Shaping a minibinder against a pyridoxamine 5'-phosphate oxidase domain protein

The target is a pyridoxamine 5'-phosphate oxidase N-terminal domain-containing protein from Candidatus Amesbacteria, possibly represented here by a single domain.

Target sequence: MPPQVSDFLARERMCVLATTLADGSPHASAMHFVYDTDVLIFSTHFGNRKLSGLDIGHTAVSVAVGFSEQDWITLQLDGHIEKMEASFAKKLILSKYPESEKHMDDKTIFLKFTPAWWRYTDFKTTPPTILSNS

The binder is a helical minibinder of 72 residues, starting from this sequence: SEDEGVDLTRPDPAFIRLVGEQLVALSDEPELFTEEDVVQAARAAFLFARDGRNPVMRRALLRVVRRAEARS

Modelled complex:
Amino acid sequence: MPPQVSDFLARERMCVLATTLADGSPHASAMHFVYDTDVLIFSTHFGNRKLSGLDIGHTAVSVAVGFSEQDWITLQLDGHIEKMEASFAKKLILSKYPESEKHMDDKTIFLKFTPAWWRYTDFKTTPPTILSNS
Amino acid sequence: SEDEGVDLTRPDPAFIRLVGEQLVALSDEPELFTEEDVVQAARAAFLFARDGRNPVMRRALLRVVRRAEARS
Repeated sequence: MPPQVSDFLARERMCVLATTLADGSPHASAMHFVYDTDVLIFSTHFGNRKLSGLDIGHTAVSVAVGFSEQDWITLQLDGHIEKMEASFAKKLILSKYPESEKHMDDKTIFLKFTPAWWRYTDFKTTPPTILSNS
Repeated sequence: SEDEGVDLTRPDPAFIRLVGEQLVALSDEPELFTEEDVVQAARAAFLFARDGRNPVMRRALLRVVRRAEARS
């Protein structure tokens, strides 16, 4: 990813994640994330409804990062999620969100999101600056 | 269809908050989100519902927006 996109992901904290449930219906919710080397890392809990499609191959998901009060930047990403190894992911999550430790237990799992397509829009310029990997 | 009639061009601040609150309520740890996070989630949802490439994602976000609109 170009520096503008990777720097934005490195400083941002939350997104909206959209998944396809086991019954084919759509689901969207807010999530905190960590950016690491062109991927997003999430923590969640085993059995969460947003994951019901994962076990039957609904691994294509979308991520939206909206603009904060100080940034007029948006990022939209399409890609795939998969479960990932816990020890590395937990270290990264707790480095950025130490408060999450009290909510972690033996049901905690970690997901890696790998972007396949993205569109970055900076509204601070006229016209807005748009970057994409397509 | 059910997706018609939602006006994404005129977000009232109270409506933005309702959308963001619903997205946070569906999260794993709603208590970890600040009021600023609620607003950011709603902004992302409105942009994605209008301009998102993935039709499943757009439908998910339009359902959240529609439910919030019905309450406003």

The site lies mostly on the target's strands, where Met14, Val16, Ala18, Ala28 and Ala64 offer a nonpolar surface. Polar and charged target residues, including His32, Lys50, Gln76 and Asp78, border it. The outcomes below are computer predictions of binding based on a model's assessment of the interface, and the structures are likewise computed, not measured. Every mutation is in the binder, and each variant is compared with the baseline, the best design so far.

What happens if we change glycine 52 to methionine and methionine 57 to alanine? Gly52, in a loop, only grazes target Gln76, while Met57 in helix 3 rests on target Val16, Ala18 and Ser62.

Prediction: The modelled interface improves greatly, and this variant becomes the baseline. Met52 packs against target Gln76, while Ala57 just brushes target Ala18 and Ser62. Added loop contact may help, as may reduced crowding under helix 3, but the two effects cannot be separated.

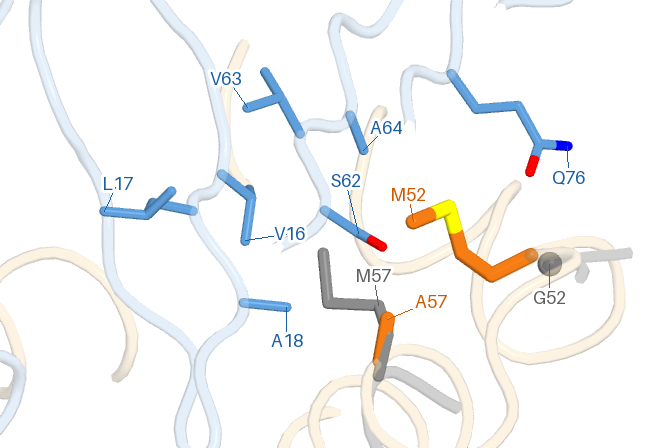
Methionine 57 to alanine and glycine 52 to methionine, with old side chains in gray, new ones in orange, and target residues including Val16, Ala18, Ser62 and Gln76 in blue. Each close-up shows one of several predicted models, with close polar atoms joined by dashes; some don't hold up in repeat predictions, and the text doesn't count them.

What about valine 64 to proline, at a helix 3 position with no consistent target contact?

Prediction: The variant ranks far worse and is dropped. Pro64 makes no lasting contact either. Proline lacks the backbone NH that a helix uses for hydrogen bonding, so it probably disturbs the binder's own structure.

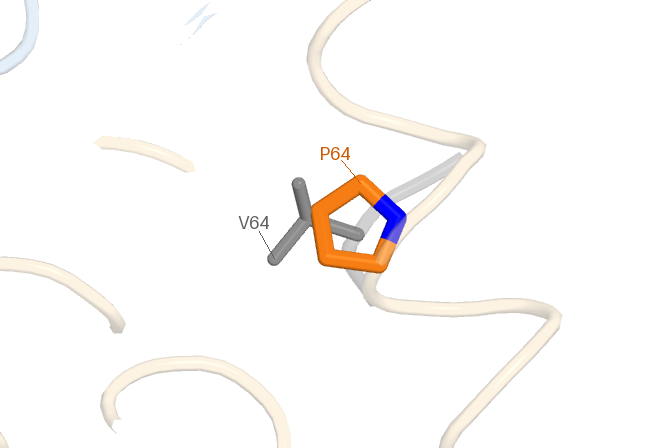
Valine 64 to proline, with no target residue near enough to draw.

How does the binder respond to arginine 10 to lysine together with alanine 60 to isoleucine? Loop residue Arg10 has no regular partner on the target, and Ala60 in helix 3 lies against target Pro26, His27 and Ala28.

Prediction: Predicted binding is much weaker, so the baseline stays. The binder cannot be placed reliably, leaving no new contacts to interpret. One possibility is that isoleucine is too bulky for the space alanine occupies.

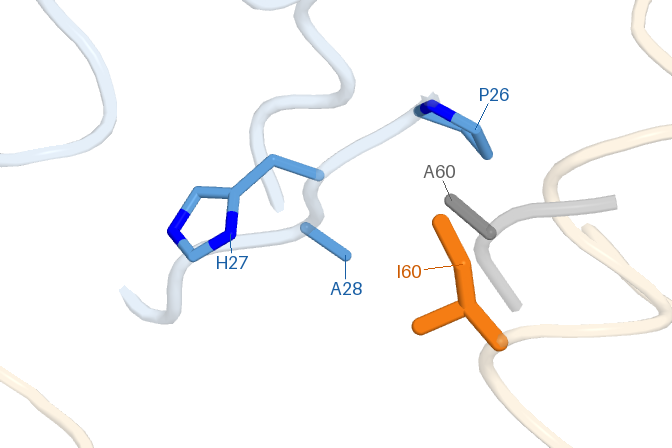
Alanine 60 to isoleucine beside target Pro26, His27 and Ala28.

What follows from alanine 44 to valine and alanine 57 to threonine? Ala44 in helix 2 lightly touches target Val16, Ala64 and Gly66, much as Ala57 does target Ala18 and Ser62.

Prediction: The modelled interface deteriorates sharply, and neither mutation is kept. Both new residues pack more closely on those neighbours, and Thr57 hydrogen bonds to target Ser62, but binder Asp37 loses its salt bridge to target Arg13. The branched side chains may gain local contact at the expense of the overall fit.

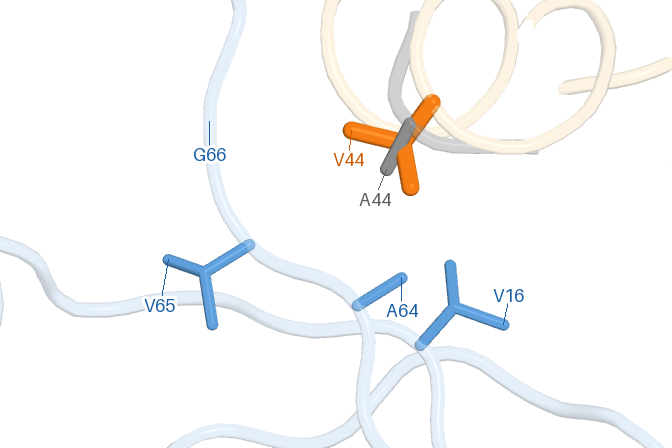
Alanine 44 to valine near target Val16, Ala64 and Gly66.

Suppose we change leucine 26 to asparagine and aspartate 37 to glutamate? Leu26 in helix 1 contacts target Ser29. Asp37 in helix 2 pairs with target Arg13, packs against target Met14 and His32, and hydrogen bonds to that histidine.

Prediction: This variant ranks better and is the new baseline. Asn26 keeps the contact with target Ser29 and adds a hydrogen bond to the backbone of target Ala28. Glu37 retains the methionine and histidine contacts but gives up the salt bridge. Satisfying an exposed backbone group is a plausible benefit, although neither mutation is tested alone.

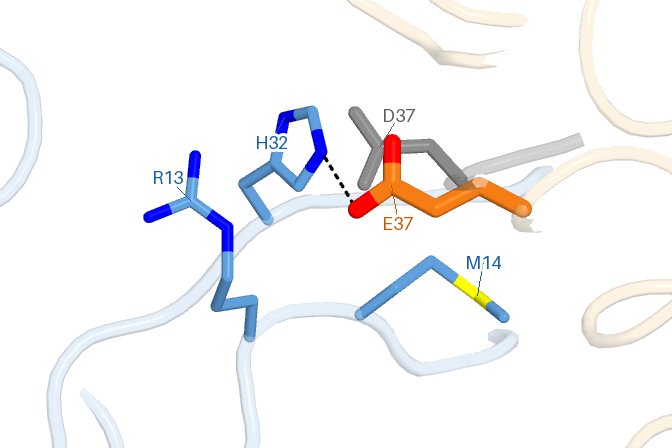
Aspartate 37 to glutamate with target Arg13, Met14 and His32.

What do alanine 45 to valine and phenylalanine 48 to leucine do in helix 2? Ala45 sits on target Val16, and Phe48 spans target Val16, Ala18, Ser62, Val63 and Ala64.

Prediction: The pair is predicted to be tolerated, with no clear gain, and is not carried forward. Val45 only skims target Val16, while Leu48 settles on target Ala64 and Thr74. New contacts from binder Gln40 to target Glu12 and Met14 may offset the lost packing.

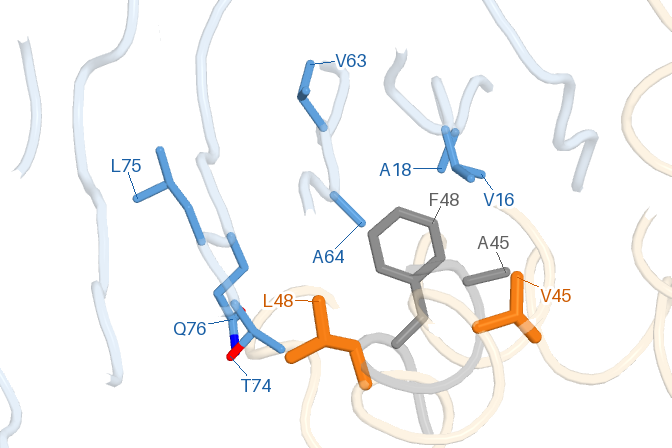
Phenylalanine 48 to leucine and alanine 45 to valine among target Val16, Ala18, Ala64 and Thr74.

How do leucine 23 to phenylalanine and glutamate 37 to aspartate fare? Leu23 in helix 1 lies on target Val16 and Ala28 and shares a backbone hydrogen bond with target Ala30. Glu37 contacts target Met14 and His32.

Prediction: They rank far worse and are discarded. Phe23 keeps leucine's partners, but Asp37 loses target His32, and binder Ala45 and Phe48 come off target Val16. The ring may crowd helix 2 away, though the shorter acid could also contribute.

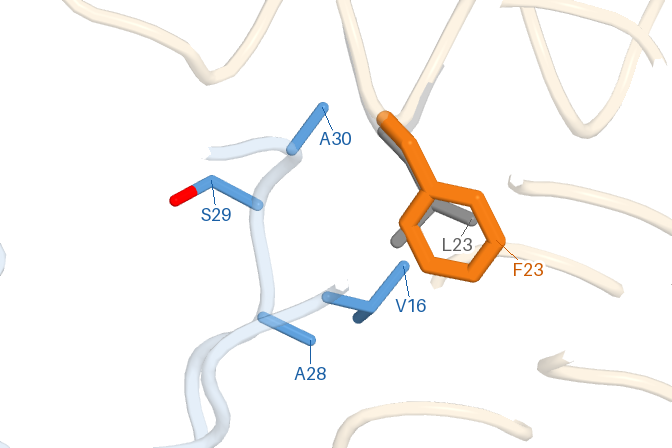
Leucine 23 to phenylalanine beside target Val16, Ala28, Ser29 and Ala30.

What should we expect from aspartate 51 to glycine? This loop residue sits close to target Asp78, which is also negatively charged.

Prediction: Predicted binding is stronger, and Gly51 joins the baseline. It scarcely touches target Trp117 and Arg119, but binder Met52 now packs against target Gln76 and Trp117, and the backbone of binder Arg50 hydrogen bonds to that glutamine. Less repulsion and a more flexible loop probably outweigh the losses, which include the salt bridge from binder Arg53 to target Asp78.

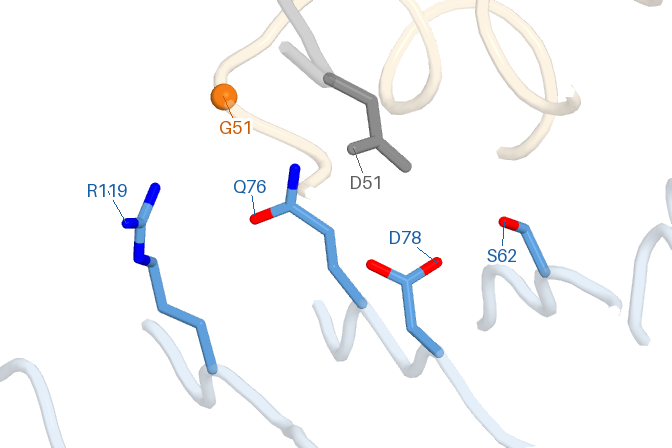
Aspartate 51 to glycine near target Gln76, Asp78 and Arg119.

And leucine 47 to lysine? Leu47 in helix 2 packs against target Ala64, Thr74 and Gln76, and its backbone hydrogen bonds to the glutamine.

Prediction: The mutation is predicted to be damaging, so leucine stays. Lys47 lies instead against target Phe67, Thr74 and Phe123, while binder Ala44, Ala45 and Phe48 lose contacts with target Ala64 or Val16. A long, charged side chain seems to draw the helix off its nonpolar seat.

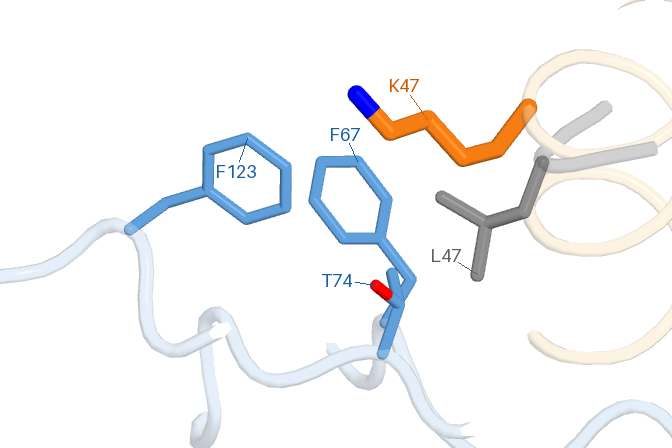
Leucine 47 to lysine with target Phe67, Thr74 and Phe123, the old binder overlaid on the new pose.

What comes of leucine 23 to alanine? In the present baseline, Leu23 covers target Val16, Ala28 and Ser29.

Prediction: The modelled interface deteriorates greatly, and the baseline holds. Ala23 preserves the backbone bond to target Ala30 but loses the side-chain packing, and helix 2 loses contacts with target Val16 and Ala64. Alanine is apparently too small to fill this space.

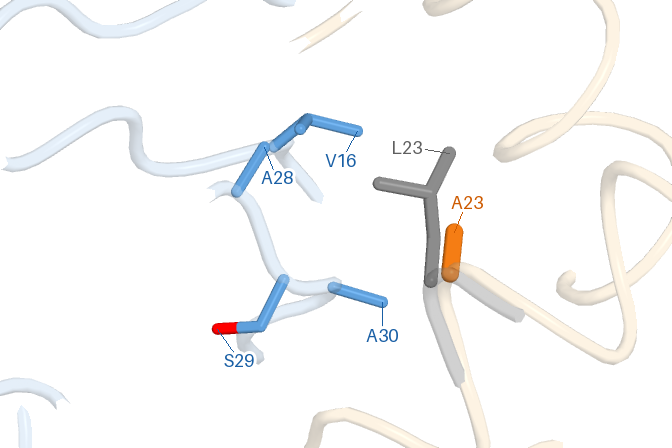
Leucine 23 to alanine with target Val16, Ala28, Ser29 and Ala30.

What if we combine leucine 23 to isoleucine with arginine 43 to leucine? Leu23 has the contacts just described, and Arg43 in helix 2 grazes target Gly66, Phe67 and Glu69.

Prediction: Predicted binding is far weaker, and both are dropped. Ile23 keeps the backbone bond but shifts its packing from target Ala28 to Ala30, while Leu43 only brushes target Phe67. Helix 2 again loses contacts with target Val16 and Ala64. Branching next to the backbone may fit poorly at position 23, though Leu43 may share the blame.

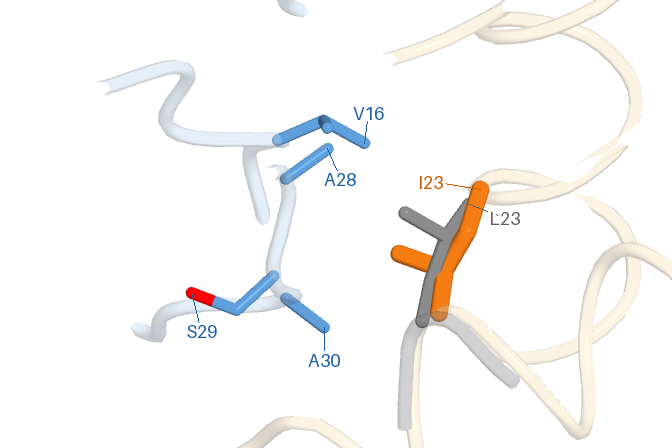
Leucine 23 to isoleucine against target Val16, Ala28, Ser29 and Ala30.

How about glutamate 29 to asparagine, in a loop that leans on target His103?

Prediction: The variant ranks about the same and is not kept. Asn29 maintains the contact and adds a hydrogen bond to that histidine. Such a bond may bring little if it merely replaces one to water.

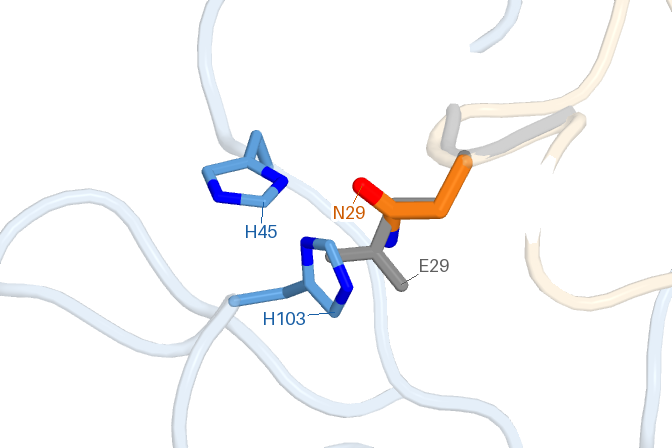
Glutamate 29 to asparagine near target His45 and His103.

What does a charge reversal, arginine 43 to glutamate, do? Arg43 makes only glancing contact with target Gly66, Phe67 and Glu69.

Prediction: The modelled interface is essentially unchanged, and arginine remains. Glu43 still skims target Gly66 and Phe67, suggesting that this side chain is too loosely engaged for its charge to matter much.

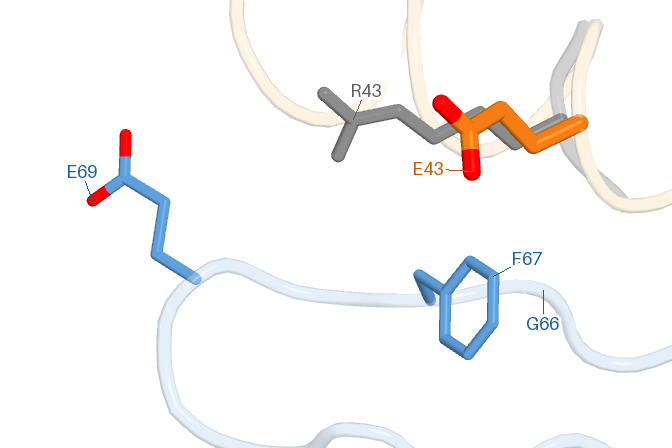
Arginine 43 to glutamate beside target Gly66, Phe67 and Glu69.

Where does valine 64 to isoleucine lead? In this baseline, binder Val64 just reaches target Ala28.

Prediction: It is predicted to be tolerated without benefit, so valine stays. Ile64 makes the same faint contact. Unlike proline, isoleucine presumably leaves helix 3 intact.

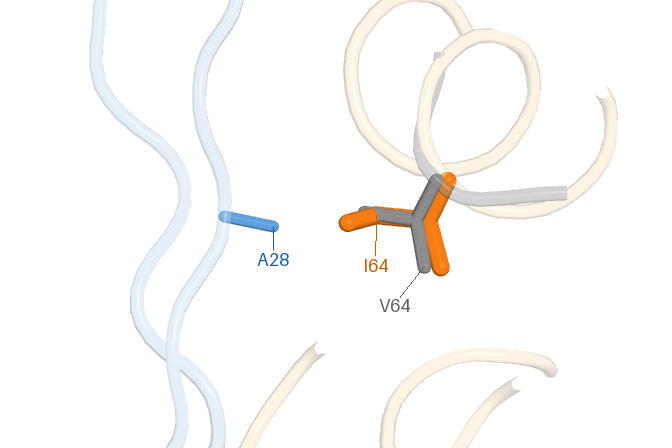
Valine 64 to isoleucine next to target Ala28.

What happens with arginine 53 to glutamate and asparagine 54 to aspartate? Both loop residues hydrogen bond through their backbones to target Asp78, which Asn54 also packs against. Arg53 additionally lies on target Trp117 and bonds to target Ser134.

Prediction: The pair is predicted to be severely damaging and is set aside. Glu53 has no stable contact, Asp54 hardly reaches target Ser62 and Asp78, and binder Met52 leaves target Trp117. Repulsion from target Asp78 is a likely cause, consistent with the gain on removing binder Asp51.

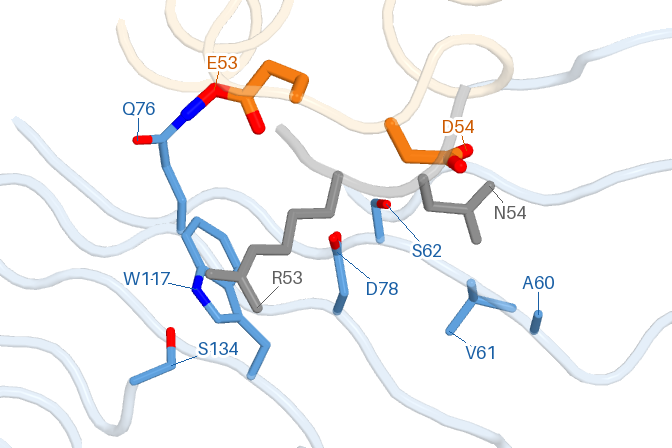
Asparagine 54 to aspartate and arginine 53 to glutamate near target Ser62, Asp78, Trp117 and Ser134.

What of leucine 23 to tyrosine, replacing the side chain that rests on target Val16, Ala28 and Ser29?

Prediction: This variant ranks far worse, and leucine is retained. Tyr23 keeps target Val16, Ala28 and the backbone bond to Ala30 but loses Ser29, while binder Leu47 parts from target Ala64 and Gln76. As with phenylalanine, the ring probably disturbs the seating of helix 2.

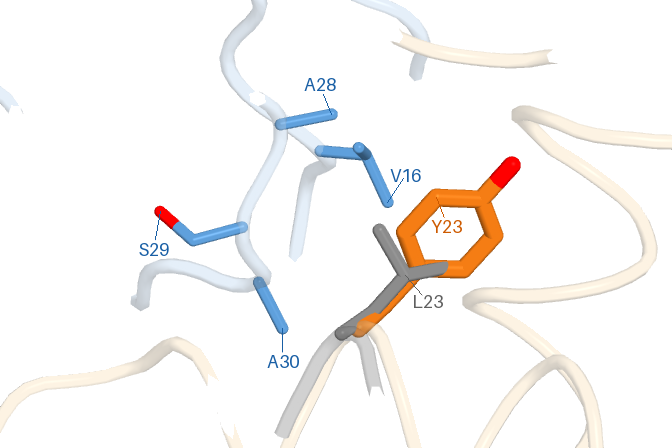
Leucine 23 to tyrosine among target Val16, Ala28, Ser29 and Ala30.

The best design overall carries leucine 26 to asparagine, aspartate 37 to glutamate, aspartate 51 to glycine, glycine 52 to methionine and methionine 57 to alanine. It ranks far better than the start, and its interface is modelled with confidence.

Final sequence: SEDEGVDLTRPDPAFIRLVGEQLVANSDEPELFTEEEVVQAARAAFLFARGMRNPVARRALLRVVRRAEARS

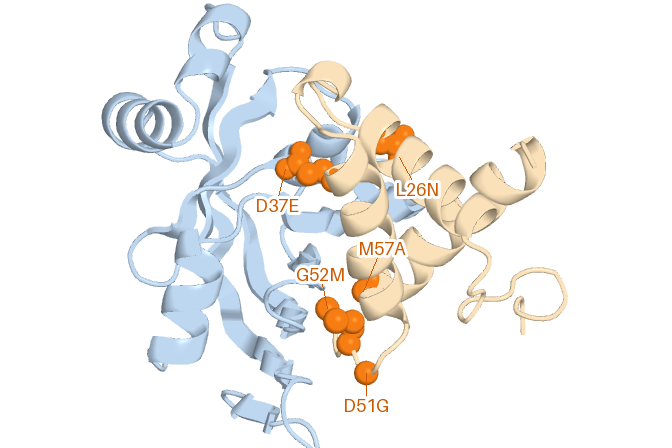
The whole final complex, with the target in pale blue, the binder in pale orange and side chains that differ from the start as orange spheres.

What, then, does this target want? The predictions favor a closely fitted nonpolar centre, with binder Leu23, Phe33, Leu47 and Phe48 covering the target's strands. Leucine is preferred at 23 over every replacement tried, and at 47 over lysine, while position 48 accepts leucine when 45 is valine. Alanines at binder positions 44, 57 and 60 appear suitable, although that evidence comes from paired mutations.

Around this centre, the predictions favor polar side chains that reach a partner, such as binder Asn26 at the backbone of target Ala28 and binder Glu37 at target His32. They also favor an acid-free loop from binder Gly51 to Asn54, bonding through its backbone to target Asp78 and laying Met52 and Arg53 on target Trp117. Binder positions 29, 43 and 64 allow some latitude. The features to avoid are negative charge near target Asp78, proline within helix 3, and extra bulk where the binder's helices already lie close to the target.